The target is a DUF4232 domain-containing protein.

Target sequence: MRSLLGTRAARLTVTALAALALTGTAAATAEAGTAKQSATPRACVTKDLKLTTNFESQAGGYIRVVAKAREGVTCRLDGVYPSASFGSSASTAVHPAEQAVSEGITLSGNKAAYAGINPKSTGDNGGIEFDRLHLSVYGDELNSVTLKLSESVTVDRPIATNWHARSADAVPFAN

Starting minibinder: REWDIAAVRMLNRMTNAQGERAIAELKKYVEENRGSLSGENLAEYEKAIATMISVLAEFKASRAAQ

The two are predicted to dock like this:
């Protein structure tokens, strides 16, 4: 099947309509923009970032996501969980592990931000295995990257932390 | 499939009402521009709408089971 959104015009149309669907929160968006009046760098988009993953053993095992600004880029990464899924069905998309948005992180040089993804928040033996993680900055889903995981993971009601400046703050304990 | 994967995550961050509104706006765009869209582009938009409807239905079912 030919890529449905291969043209810039088609991608801009879908992105604009998705933004209109969220206009019910327009007041919050305006207030957030006003709150960032200082000399804060522009918001990061997925293309600004070098994204990598590794497995961590804490909290029963999870996927740590590391974001760094690409060479020559300075941008502010909002402290909202990364948009991620292990496949193309609703059951593989992460839910937020945290109730509130965290502090934003200015990325440049070797500065890193961390998020933790627990692929299986359930206690039983259920789930389906996947070996890829599809990832973007929240709200930037049309510009996602696909990261190959070093091992397959069982996925069942996955959750993700917000981005944090310290890896220790990005451990995805179950809600 | 890039669109299917993106649609899942876009609709994941939307409420059911927001997802329905996004689908309705895309349908409205297609109807208002039907005469100026090529048959090929029209088919692609209609497939995108069908995908969003299907994915939203999955989220509705999942959310109702919670």
């Amino acid at each position: 099947m030919r890529s449905l959104l291969g043209t810039r015009a088609a991608r801009l149309t879908v992105t604009a309509l998705a933004a209109l669907a969220l206009t019910g929160t327009a007041a919050a968006t305006a207030e957030a923009g006003t709150a960032k009046q200082s000399a804060t760098p522009r918001a990061c988009v997925t293309k600004d970032l070098k994204l990598t993953t590794n497995f961590e053993s804490q909290a029963g095992g999870y996927i740590r996501v590391v974001a760094k600004a690409r060479e020559g880029v300075t941008c502010r990464l909002d402290g909202v969980y990364p948009s991620a899924s292990f496949g193309s069905s609703a059951s593989t998309a992460v839910h937020p592990a945290e109730q509130a948005v965290s502090e934003g992180i200015t990325l440049s040089g070797n500065k890193a931000a961390y998020a933790g993804i627990n692929p299986k928040s359930t206690g039983d033996n259920g789930g389906i295995e996947f070996d890829r993680l599809h990832l973007s900055v929240y709200g930037d889903e049309l510009n996602s990257v696909t990261l190959k995981l070093s091992e397959s993971v069982t996925v069942d009601r996955p959750i993700a932390t917000n981005w944090h400046a310290r890896s220790a703050d990005a451990v995805p304990f179950a809600n | 499939r890039e669109w299917d994967i993106a649609a899942v995550r876009m609709l994941n961050r939307m409420t059911n009402a927001q997802g329905e509104r996004a689908i309705a706006e895309l349908k409205k765009y297609v109807e208002e521009n039907r005469g100026s869209l090529s048959g090929e582009n029209l088919a692609e938009y209609e497939k995108a709408i069908a995908t969003m409807i299907s994915v939203l239905a999955e989220f509705k079912a999942s959310r109702a089971a919670q």

All structures and binding outcomes here are computed predictions, untested by experiment.

Met10Ala with Arg21Glu is evaluated against the starting design, the first parent, and the predicted effect on binding is strongly unfavorable. In the parent, Met10 rests against target Glu141 and Leu142, and Arg21 hydrogen-bonds to the backbone of target Ala21. The variant cannot be placed reliably on the target, and neither substitution can be blamed alone.

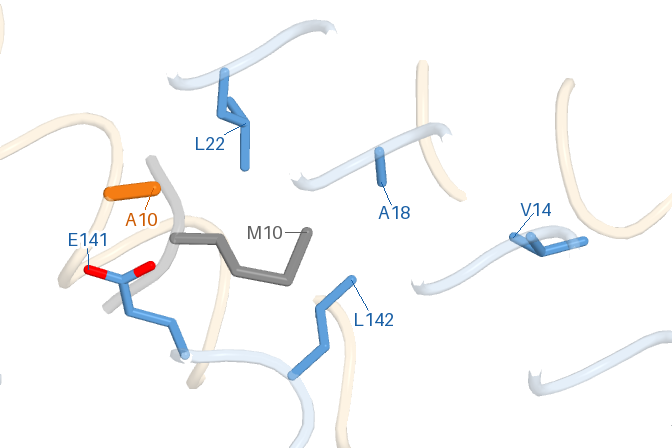
Met10Ala, with the old side chain gray, the new one orange, and target residues including Glu141 and Leu142 blue. Dashes in these pictures mark polar contacts in a single prediction; a bond that most other predictions lack is treated as absent in the text.

Under Glu40Asn, predicted affinity does not appreciably move. Neither side chain at this helix 3 position keeps contact with the target, and the parent stays.

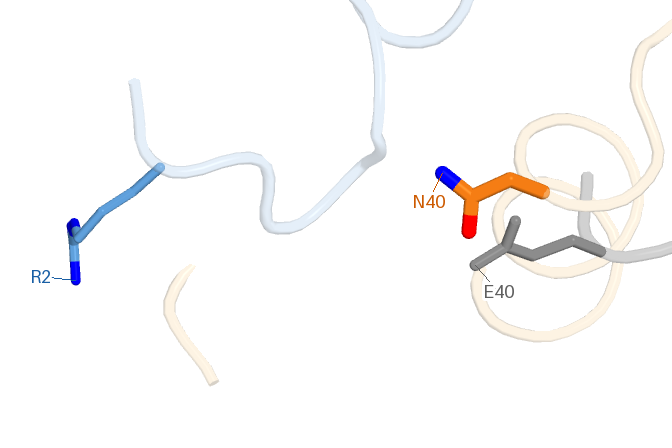
Glu40Asn, shown with target Arg2.

Ser62Tyr is a predicted gain for binding and is carried forward. Serine makes no lasting contact from helix 3, whereas the larger tyrosine reaches target Ala90 and Ser91, probably burying more surface. Nearby, binder Glu58 also settles against target Ser89 and Ala90.

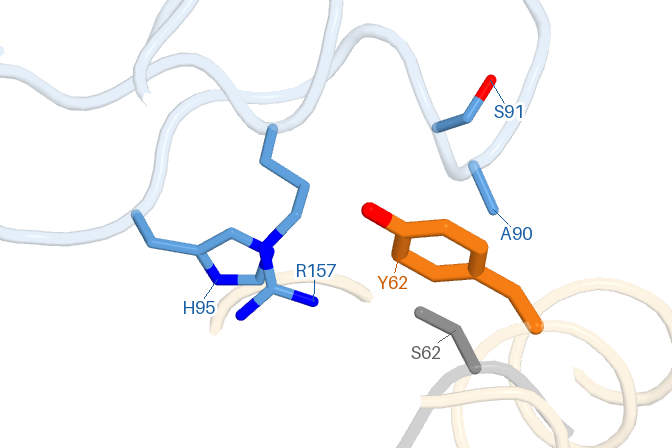
Ser62Tyr, with target Ala90, Ser91, His95 and Arg157.

Given Arg1Asp and Asp4Arg, the binder is expected to bind far better, and this variant becomes the parent. Position 1 stays off the interface. On helix 1, Arg4 lies against target Ser88 and hydrogen-bonds to its backbone, where aspartate had no stable partner. This long hydrogen-bond donor is the likelier contributor, though it is not tested alone.

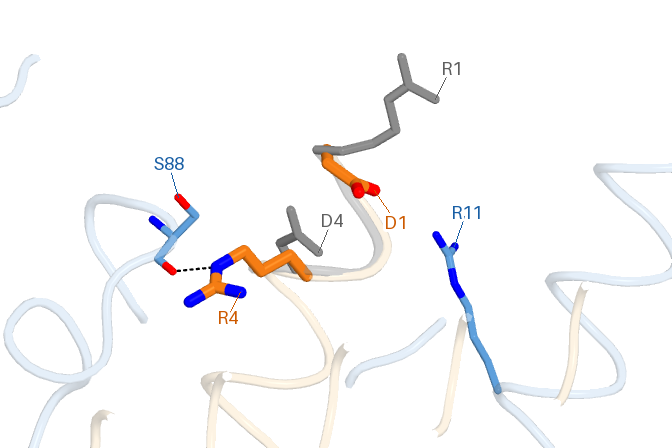
Asp4Arg and Arg1Asp, with target Arg11 and Ser88.

For Trp3Glu with Ala22Leu, the computed call is neutral, and neither is kept. Binder position 3 trades target Arg11 for Leu4, while Leu22 on helix 2 touches target Leu17 as well as Ala18. The changes may be unimportant or may cancel.

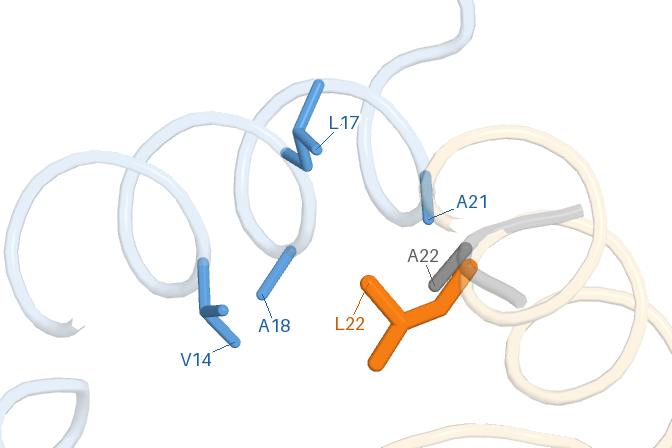
Ala22Leu, with target Val14, Leu17, Ala18 and Ala21.

Under Arg9Leu and Asn12Trp, both on helix 1, predicted affinity moves downward. Leucine cannot make arginine's hydrogen bonds to target Ser144 and the Glu141 backbone. Trp12 retains the bond to the backbone of target Val94 and adds one to Tyr81, but the added contacts apparently do not cover the pair's cost.

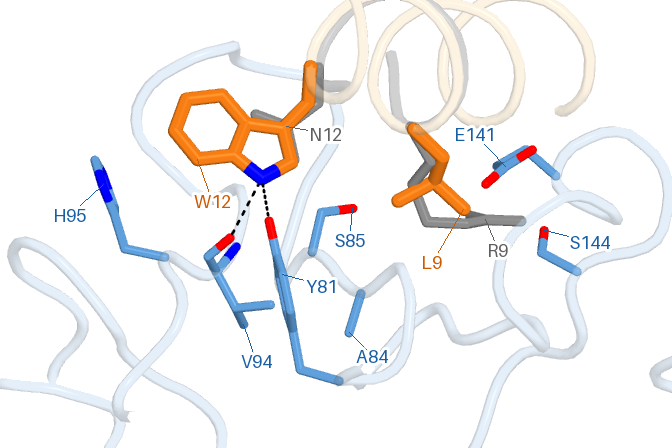
Arg9Leu and Asn12Trp, with target Tyr81, Val94, Glu141 and Ser144.

Glu40Ala is a non-event for modelled binding. Alanine, like glutamate, has no lasting partner on the target, suggesting that the charge here is dispensable.

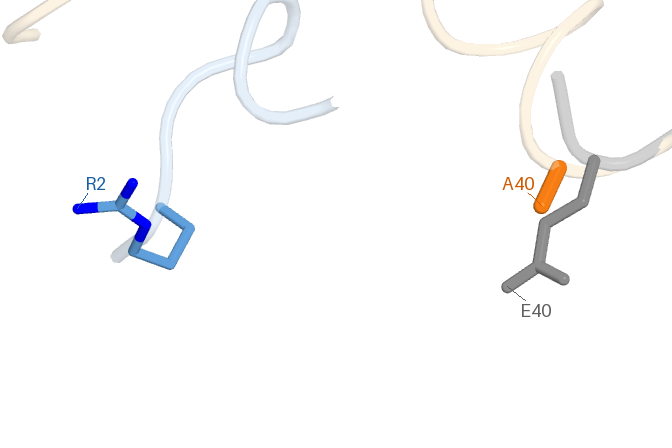
Glu40Ala, shown with target Arg2.

With Gln18Trp and Asn41His, the binder is predicted to bind much as the parent does. Tryptophan on helix 2 meets the same target Leu22 as glutamine, and His41 on helix 3 gives up only a glancing contact with target Gly6.

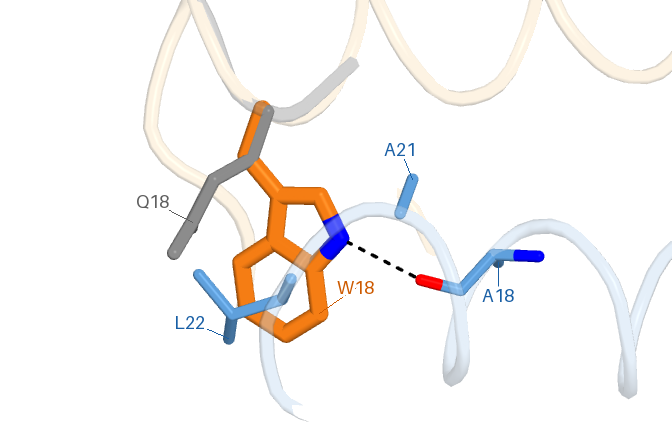
Gln18Trp, with target Ala18, Ala21 and Leu22.

The prediction for Met14Val with Glu58His is strongly unfavorable. In the loop after helix 1, the shorter valine loses methionine's contacts with target Ala18 and Leu22. His58 sits against target Ala90 and Ser91 but lacks glutamate's hydrogen bond to the Ala90 backbone. The binder shifts, and its Arg9 loses the bond to target Glu141. Either substitution could be responsible.

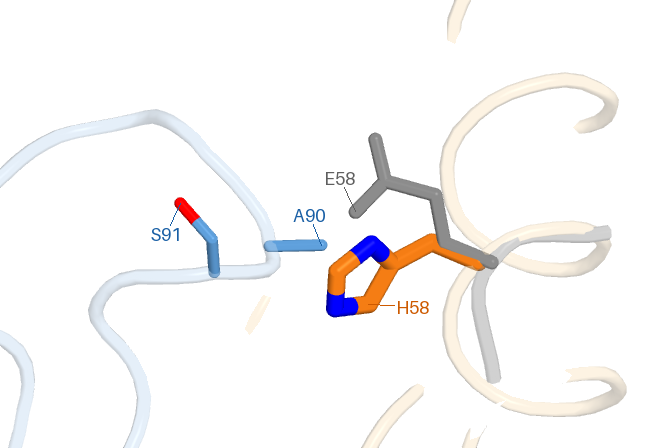
Glu58His, with target Ala90 and Ser91 and the old binder superimposed on the new pose.

Under Glu40Gln and Glu44Trp, computed affinity holds roughly steady. Position 40 remains unengaged. Glu44 on helix 3 only grazes target Thr7, whereas tryptophan covers target Leu5, Gly6, Ala10 and Val14. The contacts do not explain why this brings no benefit.

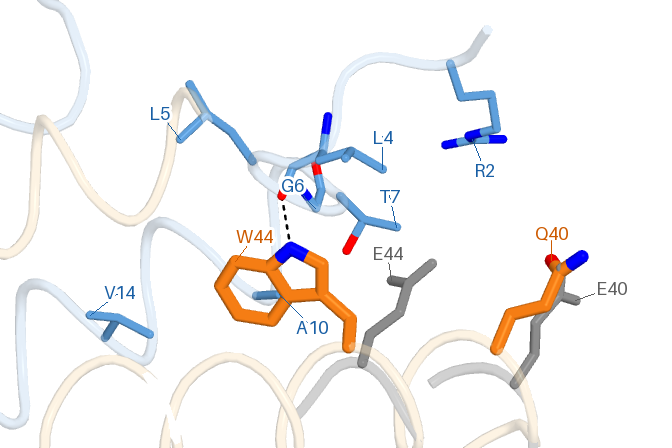
Glu44Trp and Glu40Gln, with target Leu5, Gly6, Thr7, Ala10 and Val14.

Gln18Ile makes no real difference to predicted binding. Its contact moves from target Leu22 to Ala21. Together with the tryptophan variant, this suggests that binder position 18 tolerates quite different shapes.

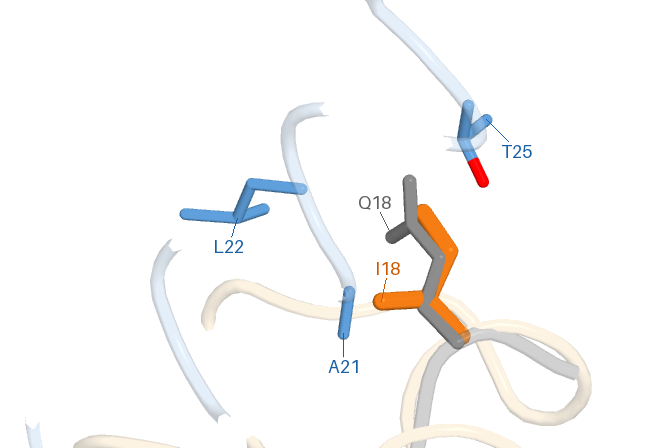
Gln18Ile, with target Ala21, Leu22 and Thr25.

If the binder is given Glu44Tyr and Glu58Ile, it is expected to bind far worse. Tyr44 reaches target Ala10 and Arg11, but the nonpolar Ile58 loses the hydrogen bond to target Ala90, and binder Arg4 lets go of target Ser88. Since position 44 has accommodated tryptophan, removing Glu58 is the more plausible cause.

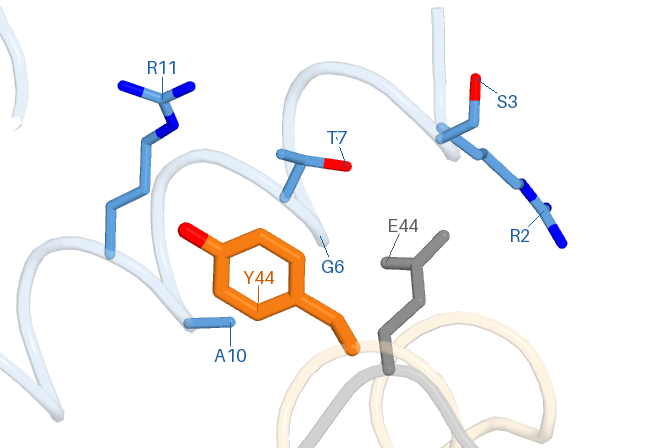
Glu44Tyr, with target Thr7, Ala10 and Arg11.

Arg13Lys with Tyr62Phe is called unfavorable for predicted binding. On helix 1, lysine preserves the salt bridge to target Glu141 and the contact with Tyr138. Phe62 still meets target Ser91 and adds Arg157. These contacts do not account for the loss, though arginine's broader charged group or tyrosine's hydroxyl may matter.

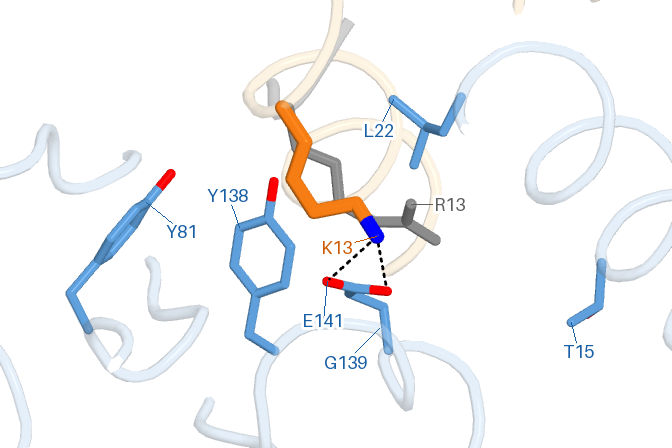
Arg13Lys, with target Tyr81, Tyr138 and Glu141.

Under Val8Asn and Glu40Gln, modelled affinity falls. Val8 on helix 1 fits against target Ser88 and Ser89. Asparagine adds hydrogen bonds to the target backbone at Ser89 and Ala90, but binder Arg4, Arg9 and Glu58 lose theirs to target Ser88, Glu141 and Ala90, respectively. Position 40 has been indifferent to change, so Asn8 probably disturbs this network.

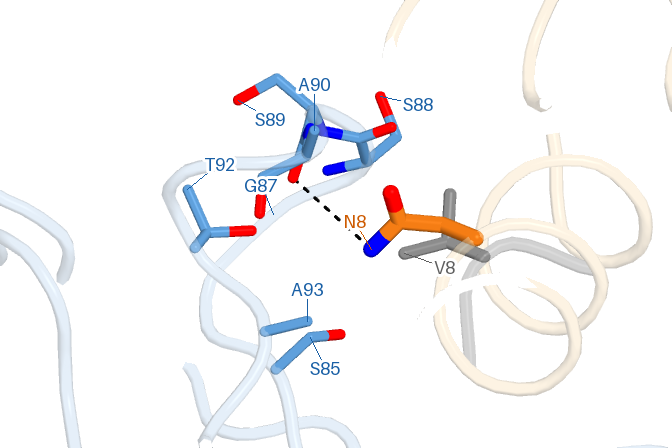
Val8Asn, with target Ser88, Ser89 and Ala90.

Trp3Met with Arg9Lys is a gain for predicted binding, and both enter the parent. Met3 touches target Leu4 in place of Arg11. Lys9 keeps the hydrogen bond to target Ser144 and exchanges the one to the Glu141 backbone for bonds to Ser136 and the His134 backbone. Its compact amino group may suit this polar site, but the two effects are not separated.

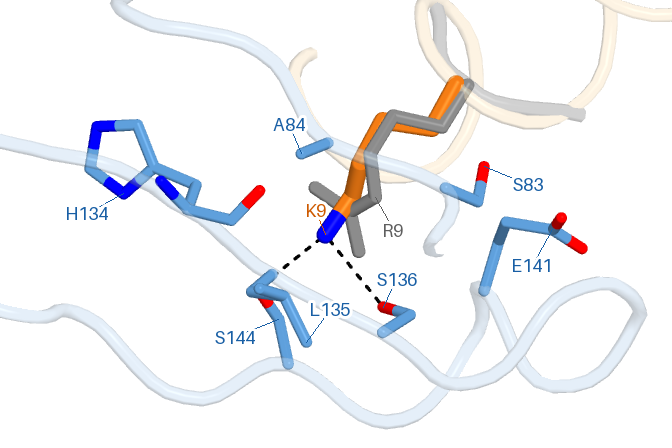
Arg9Lys, with target His134, Ser136, Glu141 and Ser144.

Given Met3Glu and Arg21Lys, the binder is expected to bind about as well as the new parent. Glu3 leaves target Leu4, while Lys21 on helix 2 stays against target Ala21 without arginine's backbone hydrogen bond or its contact with target Gly24. These interactions appear expendable.

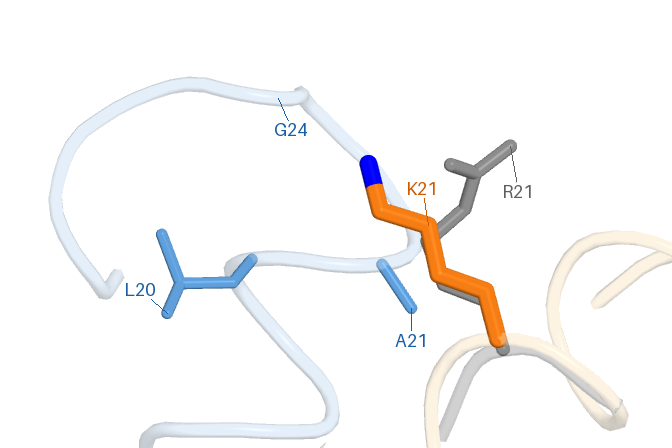
Arg21Lys, with target Leu20, Ala21 and Gly24.

For Val8Ala with Lys9Met, the computed call is unfavorable. The smaller Ala8 no longer reaches target Ser89, and Met9 occupies lysine's site without its hydrogen bonds. Binder Arg4 and Glu58 again lose their bonds to the target backbone.

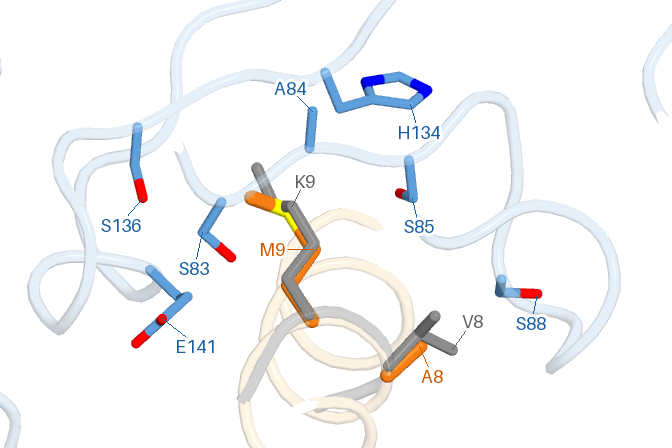
Lys9Met and Val8Ala, with target Ser88, His134, Ser136 and Glu141.

Under Lys9Met and Asn41Glu, predicted affinity hardly moves, and the parent stays. Glu41 drops only a faint contact with target Thr7. Met9 nestles against target His134, Leu135 and Ser144, perhaps making up for the missing hydrogen bonds. This points to Val8Ala as the likelier liability in the preceding variant.

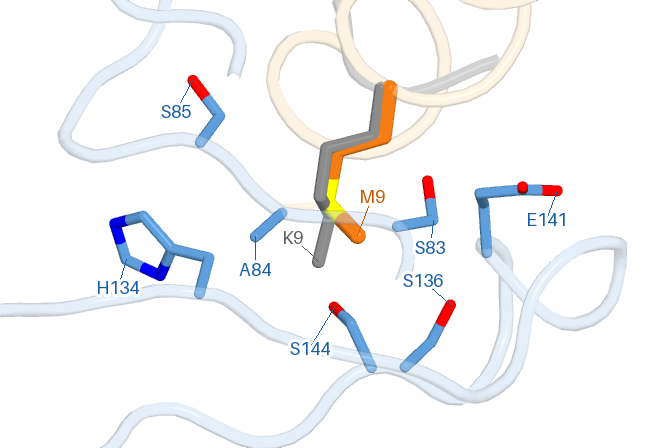
Lys9Met, with target His134, Ser136, Glu141 and Ser144.

The best design overall carries Arg1Asp, Trp3Met, Asp4Arg, Arg9Lys and Ser62Tyr. Its interface is confidently modelled, and it is predicted to bind far better than the start.

Final sequence: DEMRIAAVKMLNRMTNAQGERAIAELKKYVEENRGSLSGENLAEYEKAIATMISVLAEFKAYRAAQ

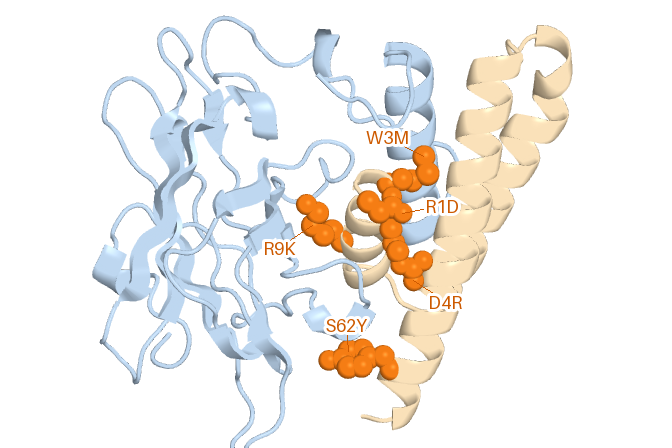
The final complex, with the target pale blue, the binder pale orange and side chains that differ from the start as orange spheres.

The predictions favor a binder that holds the target's Ser88 to Ser91 stretch from helices 1 and 3. That means a long hydrogen-bond donor such as Arg4, a branched nonpolar Val8, Glu58 bonded to the target backbone, and an aromatic Tyr62, the only gain shown by a lone substitution. Binder position 9 appears to want a long, flexible side chain against the target's strands, with lysine in the best design and methionine tolerated. Arg13 is best retained opposite target Glu141, as are the hydrophobic Met10 and Met14 against target Ala18, although that evidence comes from paired substitutions.

The predictions argue against replacing binder Glu58 with histidine or isoleucine, making Val8 smaller or polar, and combining Met10Ala with Arg21Glu or Arg9Leu with Asn12Trp. Changes at binder positions 18, 22, 40, 41 and 44 bring no evident predicted benefit, even where they add contacts.